Nanobody mutations against an Atopobiaceae methyltransferase

The target is methylated-DNA--[protein]-cysteine S-methyltransferase from Atopobiaceae.

Target sequence: MQPVDSNEEPVSFGGFGAWLDAYIQGDGPSSALVEVEWPEDATAFCLWVWQSLAEVPQGTTVTYGQLARKWEEERGGRMAAQAVGGALRRNPLPLVYPCHRVLGANGSITGYAGGTRFKHDLLVHENVLDHVRPSER

Starting nanobody, numbered sequentially along the chain: EVQLVESGGGLVQTGGSLRLSCTASGSISRFLIMGWYRQVPGTQYELVAGILITGVTMYEDSVKGRFTISRDNAKNTLYLQMNSLKPEDTGMYYCAGRLLGSREDSWGQGTQVTVSS

All structures here are predicted, and the binding outcomes are computed from their interfaces rather than measured.

Round 1 makes I33A in the binder's CDR1 and L52P, I53F and M58D in CDR2. I33 rests on target F13 and F16, L52 on F16 and I53 on F118, while M58 grazes F16. Predicted binding is reduced. The variant cannot be placed reliably on the target. Lost hydrophobic surface or a proline-constrained loop could be responsible, but the four mutations cannot be separated.

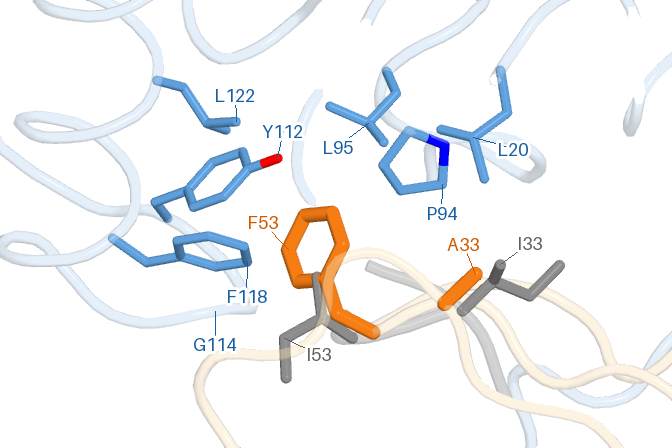
Binder I53F and I33A near target L20, P94 and F118, with old side chains gray, new ones orange and target residues blue. The close-ups each come from a single predicted structure, whose polar contacts are dashed; a bond that most other predictions lack is treated as absent in the text.

Round 2 pairs I53V with G101L in CDR3. I53 lies against target F118, and G101 only brushes target I24. Predicted affinity increases, and this variant becomes the baseline. V53 keeps the F118 contact, L101 still just reaches I24, and binder L32 loses its packing against I24. A smaller branched side chain seems sufficient at 53, but these contacts do not explain the gain.

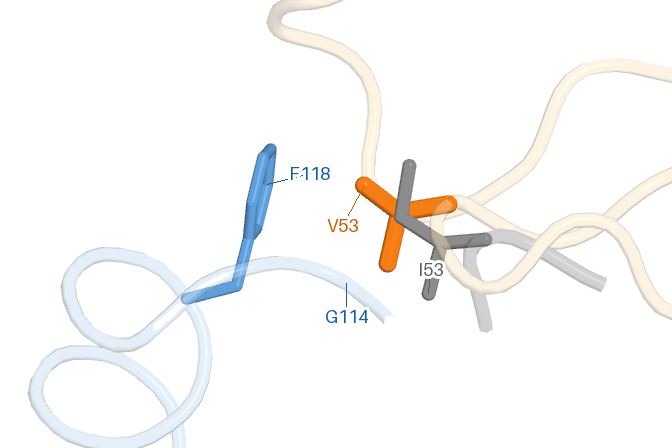
Binder I53V beside target G114 and F118.

Round 3 combines M34A, M58K, L99A and E104G. M58 sits against target F16 and L93, L99 skims target I24, and M34 and E104 have no lasting contact. Predicted binding is essentially unchanged, so the baseline stays. In a shifted pose, K58 lies along target F13 and L93 and hydrogen-bonds to the backbone of P92. Binder L32 regains target I24, while binder I33 loses target F16, so gains and losses may cancel.

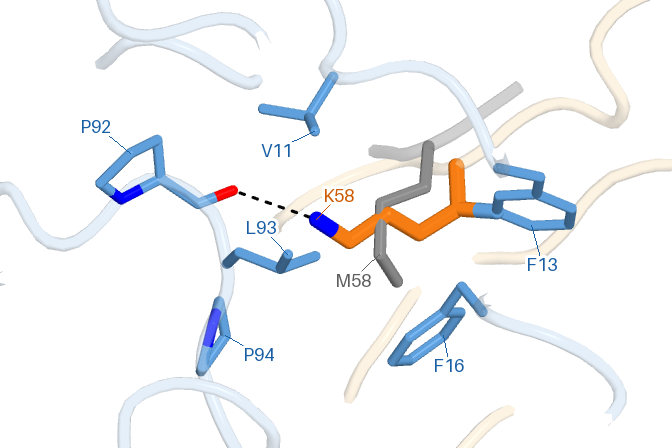
Binder M58K among target F13, F16, P92 and L93.

Round 4 introduces F31L, L32F, V53L and T57I. L32 contacts target L95 and L122, V53 leans on target F118, F31 grazes the same ring, and T57 has no steady partner. The variant scores below the baseline. The binder moves, putting F32 on target F16 and L95 and framework Q44 on target E8. L53 keeps F118, while L31 and I57 make no stable contact. Extra bulk at 32 and 53 may fit this hydrophobic patch less well.

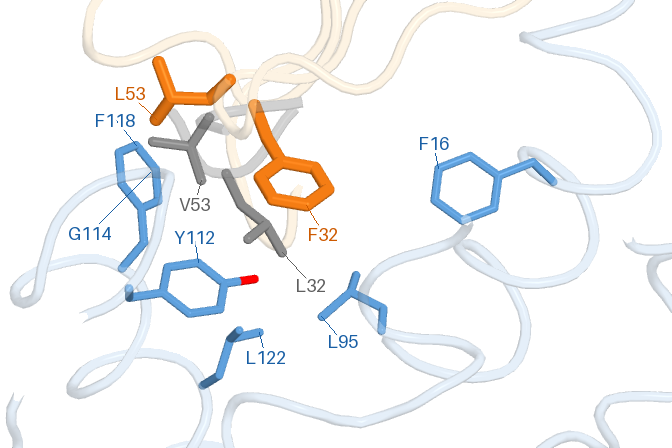
Binder L32F and V53L with target F16, L95, F118 and L122.

Round 5 tests R30I alone. This CDR1 arginine forms a salt bridge with target D121 in the starting design, but in the baseline it lies near the positively charged target R117. The predicted effect is positive, and I30 is carried forward. The isoleucine makes only glancing contact with target F118, so relief of charge repulsion is a likelier reason than new packing.

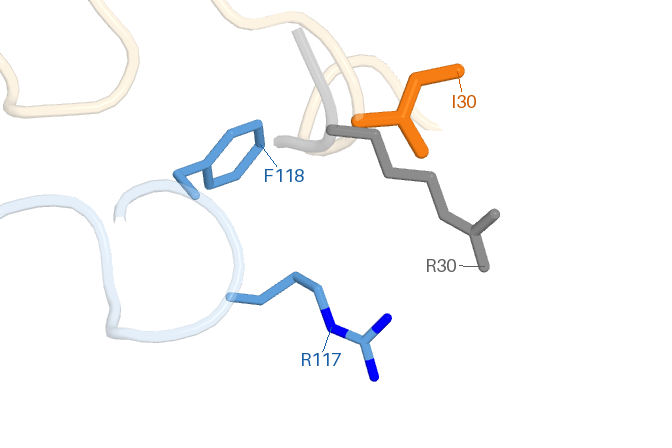
Binder R30I near target R117 and F118.

Round 6 makes R98K in CDR3, where the arginine forms a salt bridge with target D21 and rests against I24. Predicted affinity decreases. Lysine retains both interactions, so the contacts offer no clear explanation. Arginine's flat guanidinium group may simply meet the carboxylate with better hydrogen-bond geometry than a single amine can.

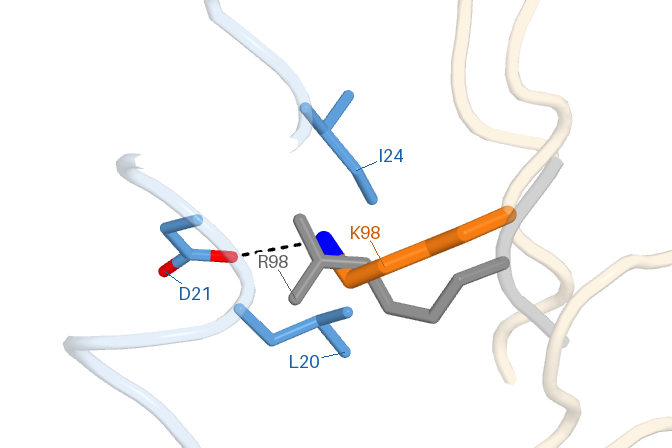
Binder R98K with target L20, D21 and I24.

Round 7 brings together F31I and T54Q. F31 lightly touches target F118, and T54 fits against Y112 and A113 in a target loop. Predicted binding is sharply reduced. No dependable pose emerges. Glutamine may be too long for the space that threonine occupies, though F31I could also contribute.

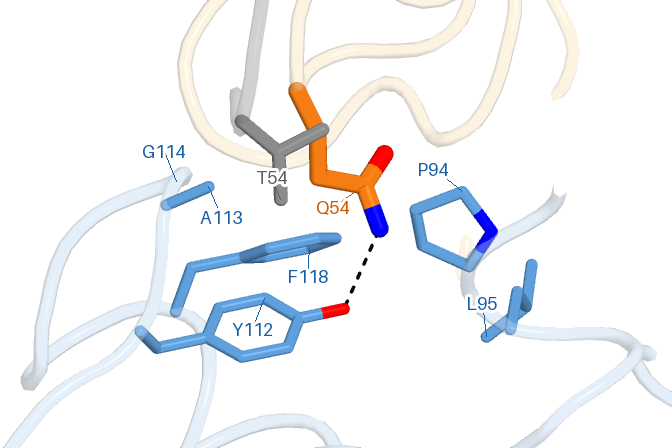
Binder T54Q near target P94, Y112, A113 and G114.

Round 8 tries S29N and L100F. S29 skims target F118, while L100 nestles among the target's helical residues Y23, L122 and H125. The pair is expected to hurt binding. N29 still skims F118, but F100 now meets target F118, D121 and L122 in an altered pose. Binder L52 gains target F16, and binder V53 loses target G114. The rigid ring may not fit where leucine does, displacing the binder.

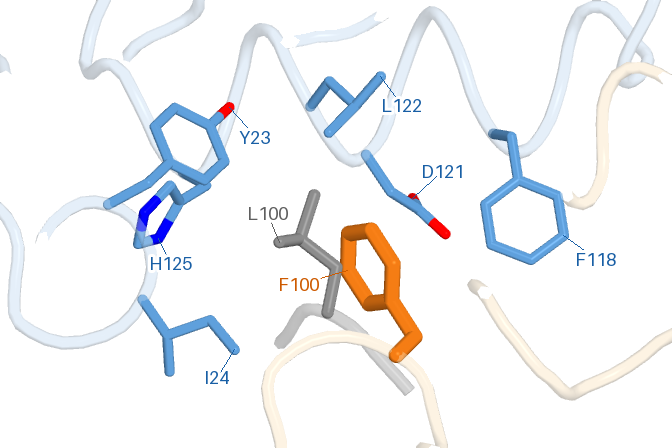
Binder L100F among target Y23, F118, D121, L122 and H125.

Round 9 makes S29L, L32I, T54S and L100F. S29 is at the edge of target F118, L32 meets target L95 and L122, T54 meets Y112 and A113, and L100 meets Y23, L122 and H125. This variant scores far below the baseline. Its placement is too uncertain to read contacts from. Reshaping three packing residues at once plausibly disrupts the fit, even though each keeps its general polarity.

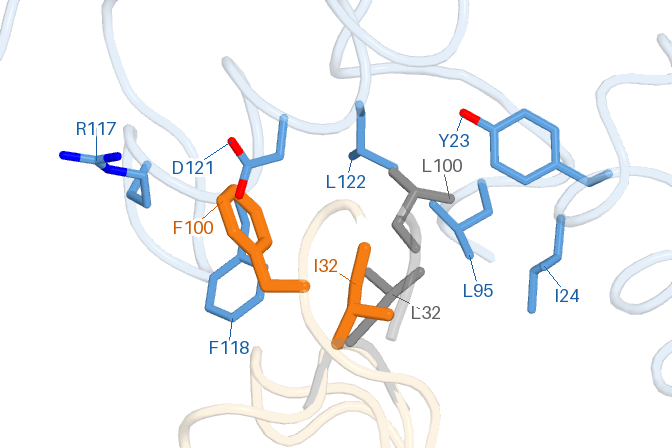
Binder L100F and L32I, laid onto the baseline pose, near target Y23, L95, F118 and L122.

Round 10 combines T57P, M58F, L99A and E104P. M58 lies on target F16, L99 brushes target I24, and neither T57 nor E104 holds a contact. Predicted binding is improved, and all four mutations join the baseline. F58 spans target F13 and F16, P57 just reaches F13, A99 still brushes I24, and P104 has no steady partner. Aromatic packing at 58 is a plausible cause, and the prolines may stiffen their loops, but no mutation is tested alone.

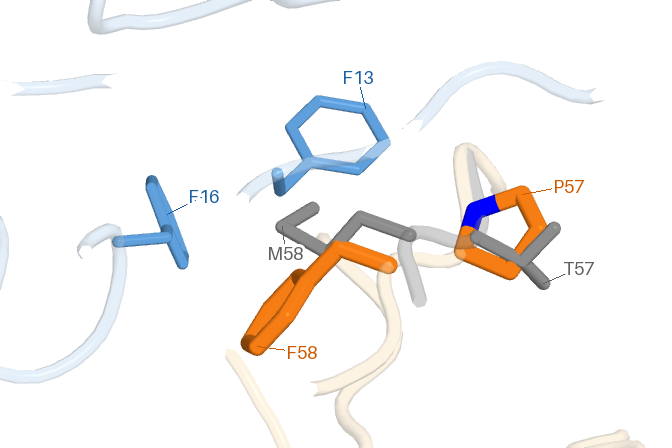
Binder M58F and T57P beside target F13 and F16.

Round 11 makes P57W, replacing a proline in marginal contact with target F13. The predicted effect is neutral, and P57 stays. Tryptophan reaches D5, S6 and N7 near the target's N terminus, and binder L52 picks up target F16. Contact with that polar, possibly mobile stretch may be worth little.

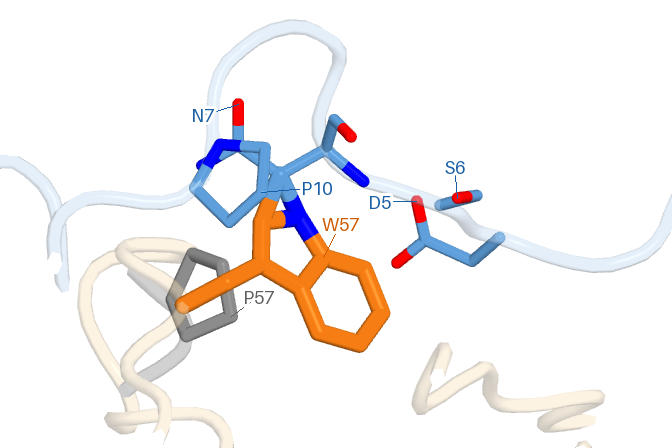
Binder P57W with target D5, S6, N7 and P10.

Round 12 changes neighboring CDR3 residues with L100R and L101M. L100 presses on target L122 and H125, and L101 has by now settled against target D121, V124 and H125. Predicted affinity decreases steeply. The complex has no trustworthy arrangement. Putting a charge into a leucine's hydrophobic site is a likely cost, although the more flexible methionine may add to it.

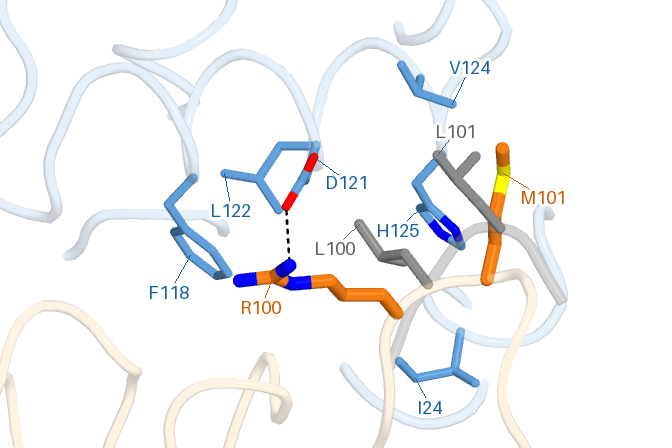
Binder L100R and L101M near target D121, L122, V124 and H125.

Round 13 applies L52N and F58K. L52 rests on target P94, and F58 covers target F13 and F16. The predicted effect is strongly negative. The binder finds no reliable position, perhaps because two hydrophobic CDR2 contacts turn polar together. Lysine at 58 is tolerated in round 3, though there it replaces methionine and L52 is intact.

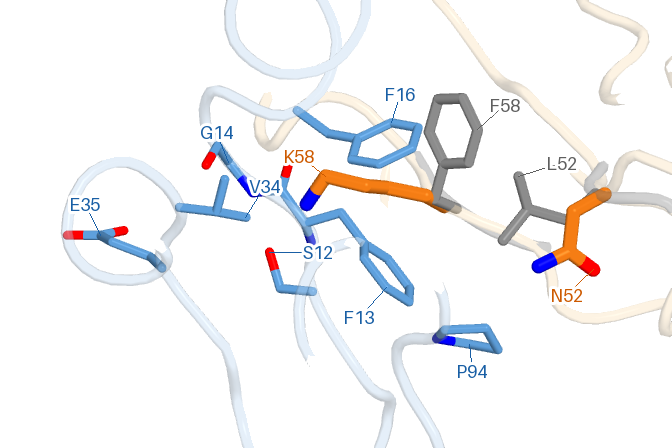
Binder F58K and L52N, laid onto the baseline pose, near target F13, F16 and P94.

Round 14 tests T54G by itself. The threonine is tucked against target P94, Y112 and A113. Predicted binding is reduced. Glycine only grazes target A113 and G114, and neighboring binder V53 loses its packing on G114. The threonine side chain probably both fills the space between these target loops and helps position CDR2.

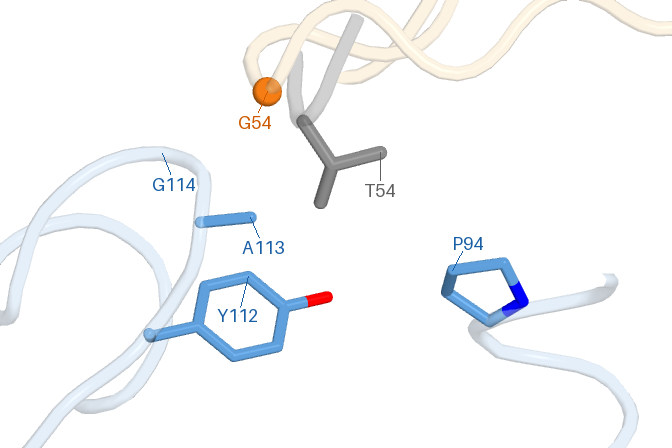
Binder T54G with target P94, Y112, A113 and G114.

Round 15 introduces T54V, F58D, L101G and R103K. T54 contacts target P94, Y112 and A113, F58 contacts F13 and F16, and L101 contacts D121, V124 and H125. Binder R103 forms a salt bridge with target D121. The set is expected to hurt binding greatly. No convincing pose remains. Aspartate facing aromatic rings and the loss of the leucine side chain are both plausible causes, and the two subtler mutations cannot be judged separately.

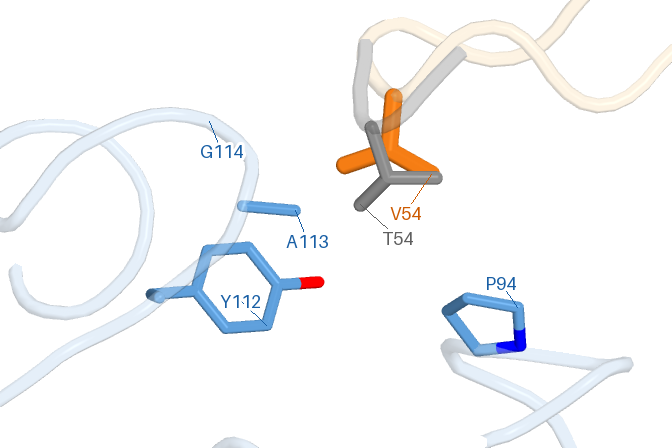
Binder T54V beside target P94, Y112, A113 and G114.

Round 16 pairs S29N with R103A. S29 lightly touches target R117 and F118, and R103 pairs with target D121. The variant scores below the baseline. The binder repositions, N29 makes a backbone hydrogen bond with target R117, and A103 holds no contact. Losing the salt bridge may outweigh the new bond, but S29N is also present in round 8 and could carry its own cost.

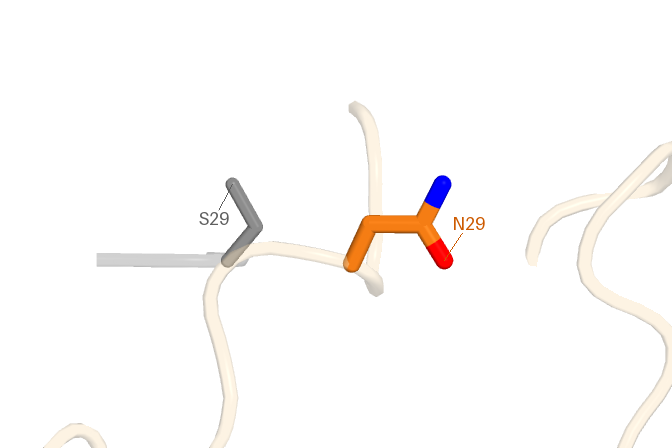
Binder S29N, with no target residue close enough to be drawn.

Round 17 makes L52G, V53Y, Y59P and R103S. L52 sits on target P94 and V53 on target G114 and F118, while Y59 grazes target F13 and R103 bridges to target D121. Predicted affinity decreases by a large margin. In the displaced pose, Y53 adds target L122 to the valine's contacts, but G52 and S103 disengage and binder L101 loses target H125. The tyrosine's wider reach apparently cannot offset these losses, and its bulk may help cause them.

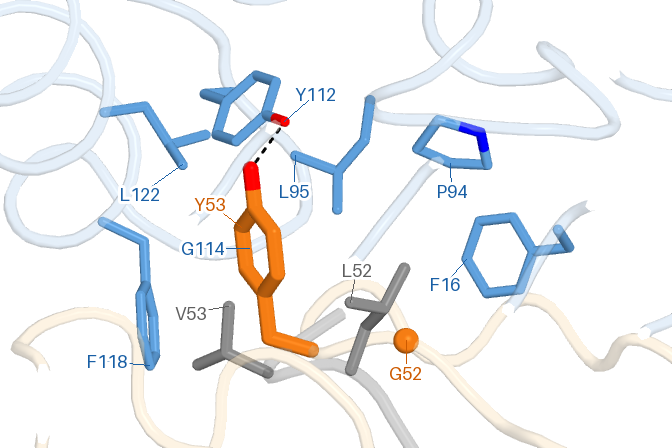
Binder V53Y and L52G near target P94, G114, F118 and L122.

The best design is the baseline from round 10, which carries R30I, I53V, T57P, M58F, L99A, G101L and E104P. Its predicted binding is greatly improved over the start, and its interface is modelled with moderate confidence.

Final sequence: EVQLVESGGGLVQTGGSLRLSCTASGSISIFLIMGWYRQVPGTQYELVAGILVTGVPFYEDSVKGRFTISRDNAKNTLYLQMNSLKPEDTGMYYCAGRALLSRPDSWGQGTQVTVSS

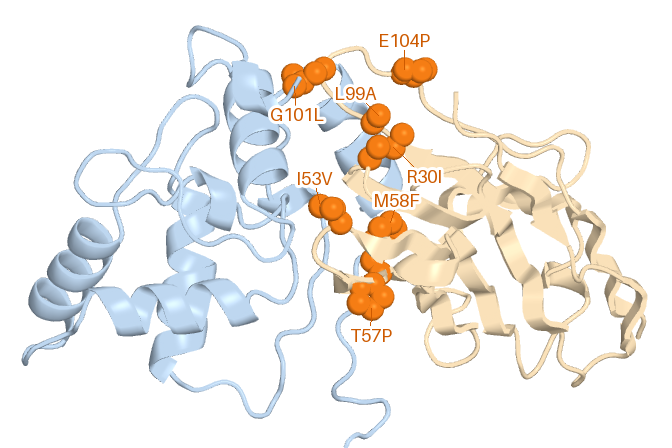
The whole final complex, with the target pale blue, the binder pale orange and side chains that differ from the start as orange spheres.

Against this target, the predictions favor closely fitted hydrophobic side chains supported by salt bridges. In CDR1, aliphatic L32 covers target L95 and F118, and I33 covers target F16 and L20. In CDR2, L52 and V56 rest on target P94, compact V53 meets target G114 and F118, T54 fits against target P94, Y112 and A113, and aromatic F58 joins target F13 and F16. In CDR3, leucines at 100 and 101 lie along the target helix from D121 to H125, while arginines at 98 and 103 pair with target D21 and D121. The framework adds untested contacts, including L47 with target G17, D61 with target S12 and K64 with target E37.

The single mutations give the clearest advice: the predictions favor avoiding arginine at 30 near target R117, lysine at 98 and glycine at 54. Less directly, the combined mutations argue against aromatic bulk at 32, 53 and 100, charge at 100, aspartate at 58, and giving up L52 or R103. Extra contact with the target's N-terminal stretch brings no predicted benefit.